# An antibody Fv against an Arm DNA-binding domain-containing protein

Sequence of the target, an Arm DNA-binding domain-containing protein: MIELSNRPTRAKRIVVVQLKDKKPEPFRTCPEIYLKYDKEKIGICLNALWNALAKDGCYENKKCKISYQNIEQLKTLVWE

Starting Fv, numbered sequentially along each chain: VH: QVQLQQSDAELVKPGASVKISCKASGYSETDFSIHWAKQKPEQGLEWIGYIDLSDGDTKYNEKFKGKATLTADKSSSTAYMQLNSLTSEDSAVYFCKREGVLHWGQGTTLTVSS VL: DIQMTQSPASLSVSVGETVTITCRASENIKGFLAWYQQKQGKSPQLLVYAADYLLDGVPSRFSGSGSGTQYSLKINSLQSEDFGSYYCQHHSDSSWTFGGGTRLEIK

The two are predicted to dock like this:
């Protein structure tokens, strides 16, 4: 039996990338970002991105904003 | 269905030029770069350069500067590679590839023969 | 430029065997390494990205590993459809370099 009380549960974590002037885009993991995009489009390498997200939960540069989100936050970021 | 469709095989004479196309279809957005690579028969892959479909920005492998010219037509989501002053050393299969590591075109065979 | 050295250049093996293909980079590529399979007359097809992440739909008998300058692709219990050529590629910068390739042939 699943115990889904009012207590906080660990949410599934995803990565949301928003390129400048674009809609937010969800990814399951940070490496998946580089499956789709060259590093130059993101402006940060994978290891540095992991470090930034581990420290702050988010990262921003001139090209994009990247953050960890949970499933519920994904619903609010995916427009359409 | 996401696809990169390249133009048909070419048979050309030495000294000629050829223009190979790579049309992106099935993408909801075309603001990405197209990379090009060369593969001679039974040999490895060699990177030529890229062009960004959104703004026309290019970067070339130094070995191909002067040999290859990359252009794009954003309205048709098509990248082009022109190869000049062809010699038998240019005979190869040429691939286009979407930025990232996933999607490749089917390849265009170029044969330079007298 | 980052040089990629892939070995072996060719390998003759039987169905059911386990094989390992290696790539060494001339400098640290920080896990930015992809593995492709290429069938005769076809374009390369991605198997593994970011050193050890298996693309969805690729059989679990394929696995990637490595860090720094040394990387490997392992194929457990080889199947008949696995014969062909394999290439590594770094993408730690925009000047892509491919390994020289490994031709995997049926014995």
């Amino acid at each position: 039996m699943i115990e889904l009380s009012n207590r906080p549960t660990r949410a599934k974590r995803i990565v949301v990338v928003q390129l400048k002037d674009k809609k937010p885009e969800p990814f399951r993991t940070c490496p998946e970002i580089y499956l789709k995009y060259d590093k130059e489009k993101i402006g940060i390498c994978l290891n540095a991105l992991w470090n930034a997200l581990a420290k702050d939960g988010c990262y921003e540069n001139k090209k994009c904003k990247i953050s960890y989100q949970n499933i519920e936050q994904l619903k609010t970021l995916v427009w359409e | 269905q996401v696809q990169l469709q390249q133009s048909d095989a070419e048979l050309v004479k030495p000294g000629a030029s050829v223009k190979i196309s790579c049309k992106a279809s099935g993408y909801s957005e075309t603001d990405f770069s197209i990379h090009w690579a060369k593969q001679k028969p039974e040999q490895g892959l060699e990177w030529i350069g890229y062009i960004d479909l959104s703004d026309g920005d290019t970067k070339y492998n130094e070995k191909f500067k002067g040999k290859a010219t990359l252009t794009a037509d954003k309205s048709s989501s098509t990248a082009y590679m022109q190869l000049n002053s062809l010699t038998s050393e240019d005979s190869a299969v040429y691939f286009c590839k979407r930025e990232g590591v996933l999607h490749w075109g089917q390849g265009t065979t170029l044969t330079v023969s007298s | 430029d980052i040089q990629m050295t892939q070995s072996p250049a060719s390998l003759s093996v039987s169905v059911g065997e386990t094989v390992t293909i290696t790539c060494r980079a001339s400098e640290n590529i920080k896990g930015f390494l992809a593995w492709y399979q290429q069938k005769q007359g076809k374009s390369p097809q991605l198997l593994v990205y970011a050193a050890d992440y298996l693309l969805d739909g690729v059989p679990s008998r394929f696995s990637g590993s490595g860090s720094g300058t040394q990387y490997s692709l392992k194929i457990n219990s080889l199947q008949s459809e696995d014969f062909g050529s394999y290439y590594c590629q770094h993408h730690s910068d925009s000047s892509w370099t491919f390994g020289g390739g490994t031709r995997l042939e049926i014995k």

The structures and binding effects described here, however plausible, were computed rather than measured.

## The CDR-L2 edge and the CDR-H3 loop

The first step, light-chain p.Tyr53Met + p.Asp56Glu, was predicted to bind far more weakly than its parent, the starting design. Tyr53 had rested against target Pro31, and Asp56 had formed a salt bridge with target Arg28. The variant could not be placed reliably on the target, so the cost of removing the ring could not be separated from that of lengthening the acid.

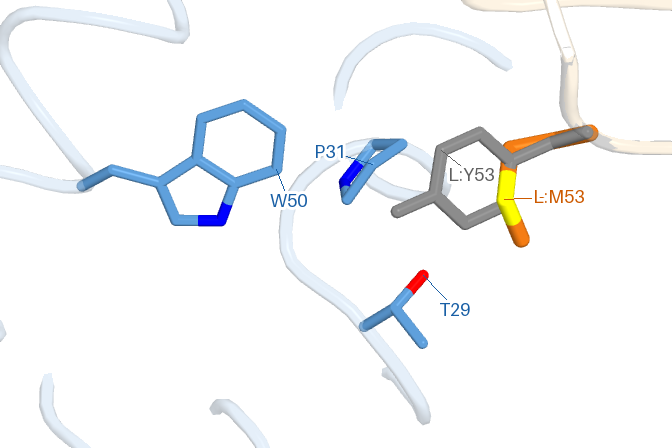
Light-chain p.Tyr53Met is overlaid on the parent's pose near target Thr29, Pro31 and Trp50, with the old side chain gray, the new one orange and the target blue. In every panel, a dashed line is a polar contact in that particular model; the text goes by what most predictions agree on, which may be fewer bonds.

With heavy-chain p.Gly100Tyr + light-chain p.Asp93Thr, predicted binding was sharply reduced. The backbone of Gly100 had hydrogen-bonded to target Asp38, whereas Asp93 had only grazed target Glu40. No dependable binding mode emerged. A tyrosine may have crowded the close backbone approach, although neither replacement was tested alone.

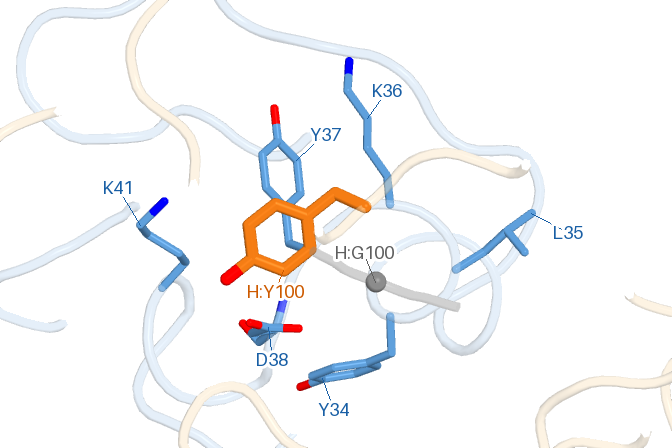
Heavy-chain p.Gly100Tyr is overlaid on the parent's pose beside target Tyr37, Asp38 and Lys41.

Heavy-chain p.Val101Ile + light-chain p.Tyr53Leu made the modelled interaction much weaker. Val101 had lain against target Leu35 and shared a backbone hydrogen bond with it, while Tyr53 had covered target Pro31. Both new side chains were hydrophobic, yet the complex became uncertain, and either could have been responsible.

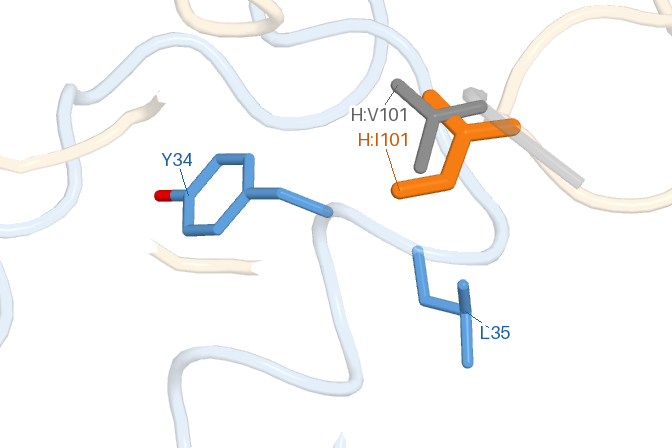
Heavy-chain p.Val101Ile is overlaid on the parent's pose next to target Tyr34 and Leu35.

## Side chains facing the target's Lys22, Pro31 and Lys41

Heavy-chain p.Asp31Trp was computed to be highly unfavorable. In CDR-H1, Asp31 had both packed against target Lys22 and formed a salt bridge with it. Tryptophan offered bulk without a negative charge, which probably explained why the variant found no convincing position on the target.

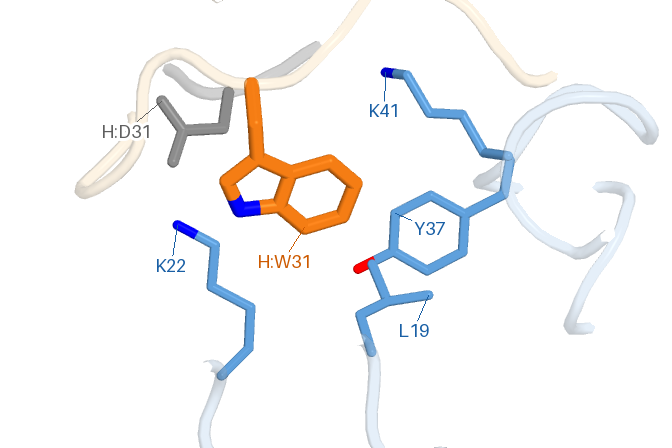
Heavy-chain p.Asp31Trp is overlaid on the parent's pose near target Lys22, Tyr37 and Lys41.

Light-chain p.Tyr53Asn was predicted to diminish binding greatly, and it left the docking in doubt. Aromatic rings stack well against proline, and a small polar amide presumably could not cover target Pro31 in the same way. This step showed that Tyr53 was sensitive by itself, so its loss might also have accounted for the earlier paired results.

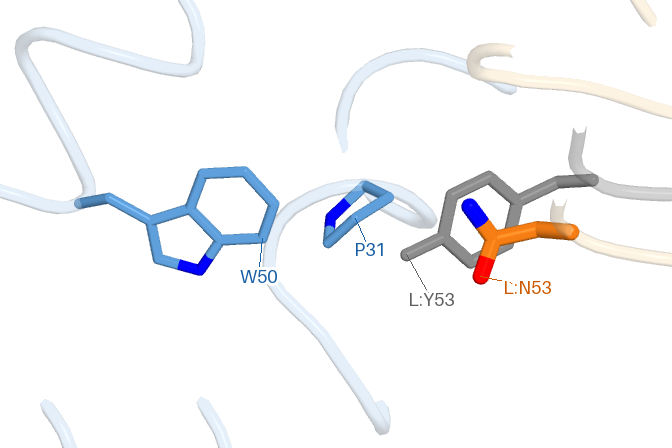
Light-chain p.Tyr53Asn is shown with target Pro31 and Trp50.

Heavy-chain p.Glu99Asn strongly reduced predicted binding. Glu99 had nestled against target Tyr37, Asp38 and Lys41, hydrogen-bonding to the Asp38 backbone and forming a salt bridge with Lys41. Asparagine removed a like charge from beside Asp38, but no trustworthy complex resulted. The reach and charge of glutamate apparently outweighed that repulsion.

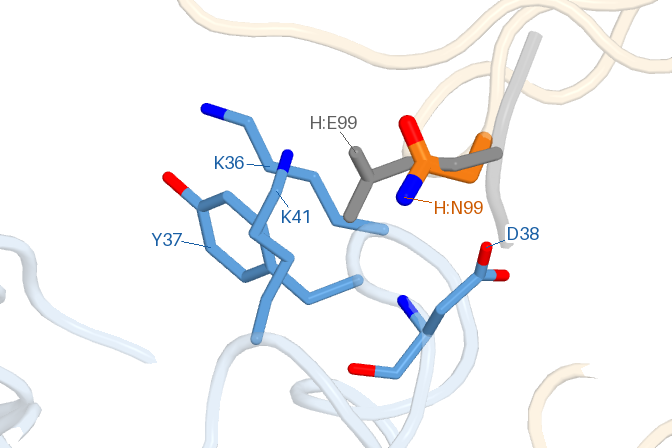
Heavy-chain p.Glu99Asn is overlaid on the parent's pose among target Tyr37, Asp38 and Lys41.

## The target's Leu35 and the CDR-H1 flank

With heavy-chain p.Val101Leu, the modelled interaction became much stronger, and this variant became the parent. Leucine kept both the packing against target Leu35 and the backbone hydrogen bond to it, so the contacts alone did not explain the gain. Branching farther from the backbone than valine or isoleucine, it may have fitted this hydrophobic surface more closely.

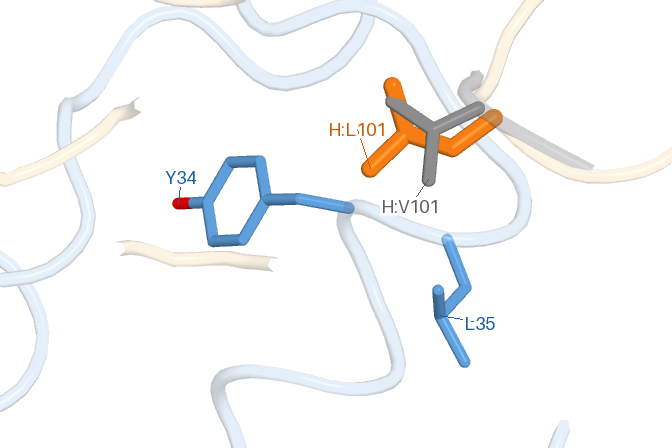
Heavy-chain p.Val101Leu is shown against target Tyr34 and Leu35.

Heavy-chain p.Phe32Trp + p.Ser33Pro was predicted to bind far more weakly, with no well-defined placement. Phe32 had only brushed target Lys41, and Ser33 had been equally marginal to target Asp38 and Lys41. Such light contacts did not account for the loss; the larger ring or the rigid proline may instead have distorted CDR-H1.

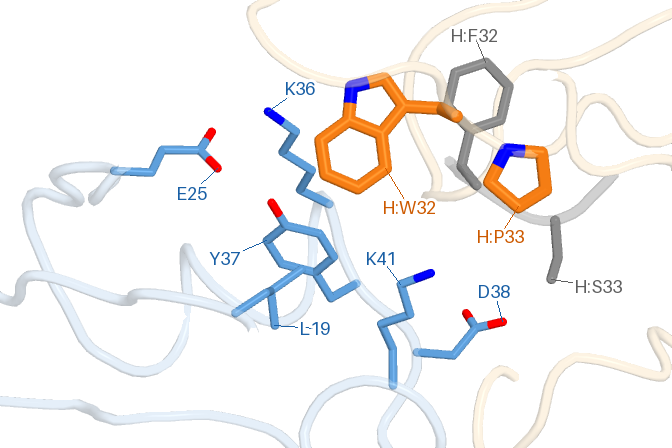
Heavy-chain p.Phe32Trp + p.Ser33Pro is shown near target Tyr37, Asp38 and Lys41.

Heavy-chain p.Asp31Thr + light-chain p.Asp56Asn was computed to be unfavorable, although the complex held together. Thr31 still lay against target Lys22 and kept a backbone hydrogen bond to target Lys41, but the salt bridge to Lys22 was gone. Asn56 scarcely reached target Arg28, the former partner of Asp56, and light-chain Lys30 lost contact with target Cys45. Neutral side chains of similar size seemed poor substitutes for this pair of acids, though their separate costs remained unknown.

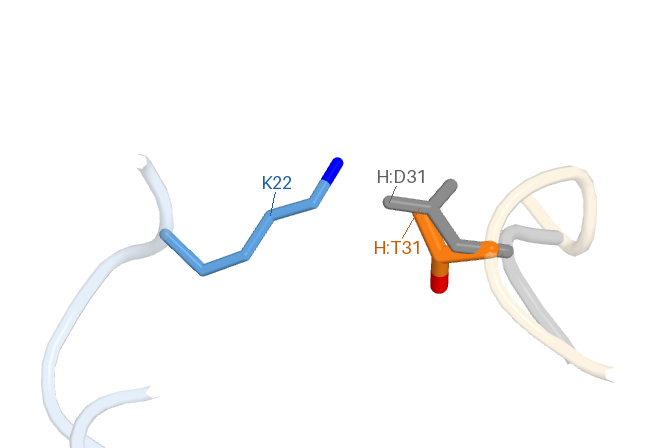
Heavy-chain p.Asp31Thr is shown beside target Lys22.

## Around the target helix from Pro31 to Lys36

Heavy-chain p.Phe32Met + p.Leu101Val, together with light-chain p.Tyr49Trp + p.Asp93Leu, was predicted to diminish binding severely. The step undid the earlier leucine replacement and enlarged framework Tyr49, which had lain against target Pro31 and Leu35. It also altered Phe32 at the fringe of target Lys41 and removed a like charge near target Glu40. No reliable complex was obtained; the return to valine plausibly contributed.

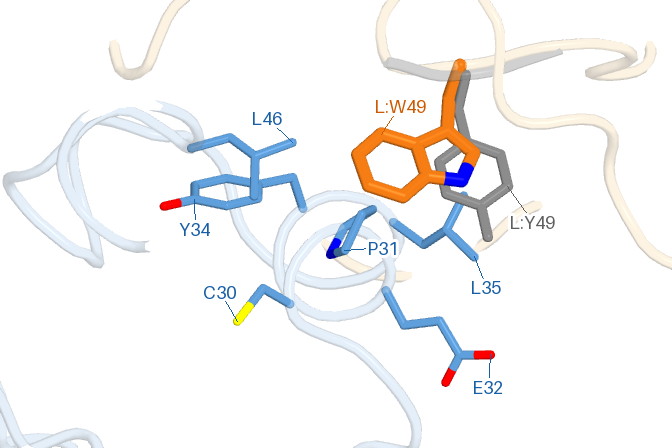
Light-chain p.Tyr49Trp is overlaid on the parent's pose near target Pro31, Glu32 and Leu35.

Predicted binding also fell steeply with heavy-chain p.Gly100Asn and light-chain p.Phe32Glu + p.Tyr53Met + p.Asp93Ile. In the parent, Gly100 had bonded to target Asp38, Phe32 had met target Tyr34, Lys39, Cys45 and Leu46, and Tyr53 had spanned target Pro31 and Trp50. Any relief from removing Asp93 near target Glu40 was not enough. The variant's position was unresolved, and no single replacement could be blamed.

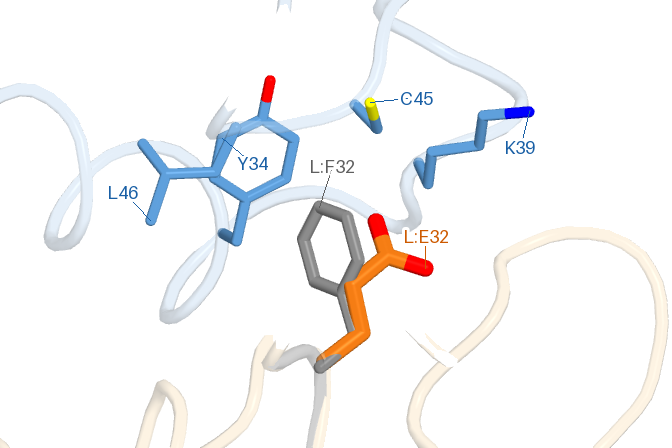
Light-chain p.Phe32Glu is overlaid on the parent's pose among target Tyr34, Lys39, Cys45 and Leu46.

The modelled interaction grew far weaker with heavy-chain p.Leu102Trp + light-chain p.Tyr53Met, again without a credible docking. Leu102 had helped enclose target Leu35, where tryptophan may have been too large. However, the simultaneous loss of the Tyr53 ring from target Pro31 and Trp50 could have sufficed.

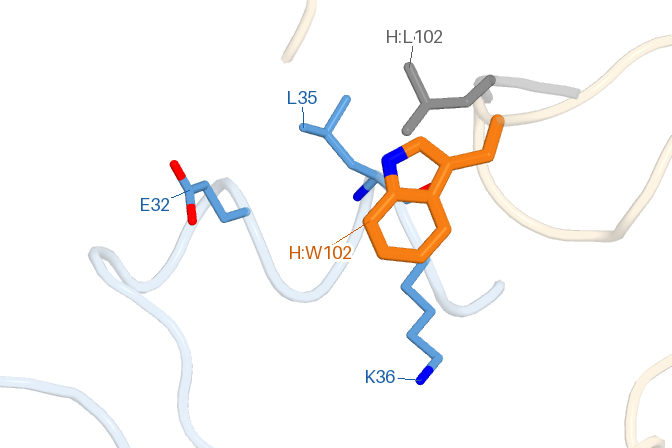
Heavy-chain p.Leu102Trp is overlaid on the parent's pose beside target Glu32, Leu35 and Lys36.

## The light-chain loops and their heavy-chain neighbors

Light-chain p.Lys30His + p.Phe32Ser was predicted to boost binding, and both replacements were carried forward. His30 lay against target Asn47, whereas Lys30 had met target Cys45. Ser32 gave up the broad contacts of phenylalanine and only skimmed target Leu46. Elsewhere, heavy-chain Leu101 gained packing against target Tyr34 and light-chain Ala50 against target Pro31, while heavy-chain Asp31 lost its packing against target Lys22. Removing the ring may have let the Fv settle closer to the helix, but the gain belonged to the pair.

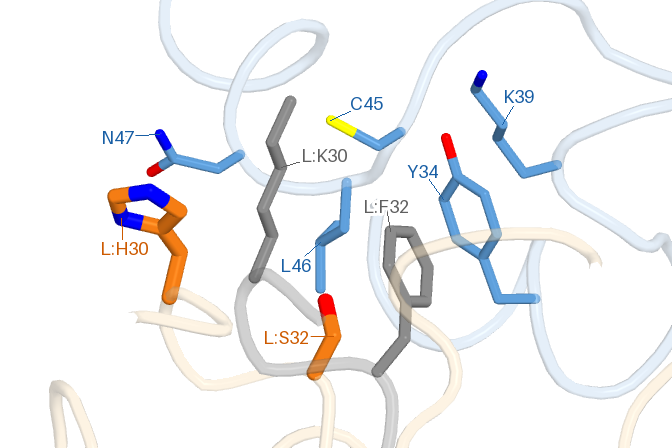
Light-chain p.Lys30His + p.Phe32Ser is shown with target Tyr34, Cys45, Leu46 and Asn47.

Heavy-chain p.Ser28Thr + p.Glu29Asp, together with light-chain p.His91Tyr + p.Trp96Tyr, improved predicted binding and gave the next parent. Position 28 made no lasting contact before or after, and Asp29 preserved the salt bridge to target Lys22. In CDR-L3, Tyr91 packed against target Tyr34, which histidine had hardly reached. Tyr96 exchanged a glancing contact with target Asp38 for packing against Asp38 and Glu40 and a hydrogen bond to Glu40.

Heavy-chain Asp31 also gained a salt bridge to target Lys41, and heavy-chain Tyr50 came against target Glu40, while light-chain Ser94 lost its packing and backbone hydrogen bond there. The new tyrosines offered the likeliest explanation, though neither was isolated.

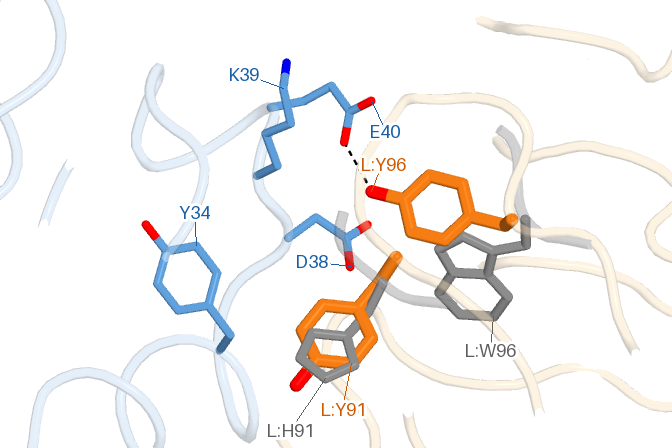
Light-chain p.His91Tyr + p.Trp96Tyr is shown with target Tyr34, Asp38 and Glu40.

Heavy-chain p.Arg98Glu, together with light-chain p.Ala50Lys + p.Asp56Gln + p.Ser94His, was computed to be very unfavorable. Arg98 had hydrogen-bonded to the backbone of target Lys36, and Ala50 had sat against target Pro31. Asp56 had paired with target Arg28, and Ser94 had still offered a hydrogen bond to target Glu40. With all of these disturbed and no dependable complex to inspect, the loss could not be apportioned.

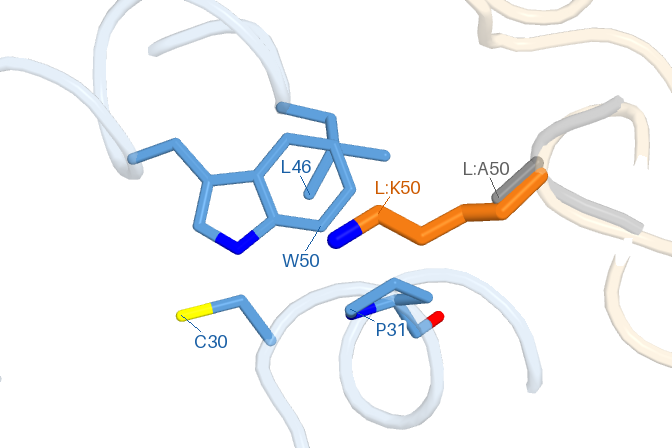
Light-chain p.Ala50Lys is overlaid on the parent's pose near target Pro31, Leu46 and Trp50.

## The interface as a whole

The best design carried heavy-chain p.Ser28Thr + p.Glu29Asp + p.Val101Leu and light-chain p.Lys30His + p.Phe32Ser + p.His91Tyr + p.Trp96Tyr. It had a confidently modelled interface and was predicted to bind far more tightly than the starting Fv.

Its sequence was: VH: QVQLQQSDAELVKPGASVKISCKASGYTDTDFSIHWAKQKPEQGLEWIGYIDLSDGDTKYNEKFKGKATLTADKSSSTAYMQLNSLTSEDSAVYFCKREGLLHWGQGTTLTVSS VL: DIQMTQSPASLSVSVGETVTITCRASENIHGSLAWYQQKQGKSPQLLVYAADYLLDGVPSRFSGSGSGTQYSLKINSLQSEDFGSYYCQHYSDSSYTFGGGTRLEIK

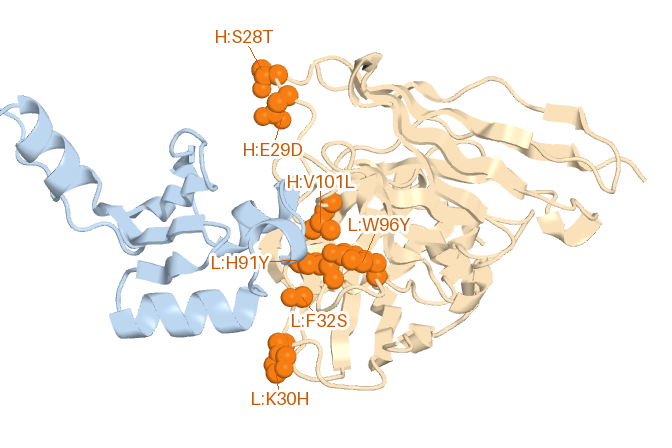
The whole complex is shown with the target pale blue, the binder pale orange and the side chains that differ from the start as orange spheres.

The predictions favored a hydrophobic center around target Pro31, Tyr34 and Leu35. Heavy-chain position 101 preferred leucine to valine, supported by heavy-chain Leu102 and light-chain Tyr49 and Leu55. Light-chain Tyr53 covered target Pro31 and Trp50, and light-chain Tyr91 met target Tyr34. Nearby, light-chain His30 with a small Ser32 was favored as a pair.

The target's basic residues called for acids: heavy-chain Asp29 and Asp31 at Lys22, heavy-chain Asp31 and Glu99 at Lys41, and light-chain Asp56 at Arg28. Target Asp38 and Glu40 were served by hydrogen bonds from heavy-chain His35 and the Gly100 backbone, and from light-chain Ser94 and Tyr96. Heavy-chain Arg98 held the backbone of target Lys36.

The predictions argued most directly against asparagine at light-chain 53 or heavy-chain 99 and tryptophan at heavy-chain 31. On the less certain evidence of combined replacements, they also discouraged neutralizing light-chain Asp56, remodelling heavy-chain Phe32 and Ser33, and adding bulk at heavy-chain 100 and 102 or light-chain 49 and 50.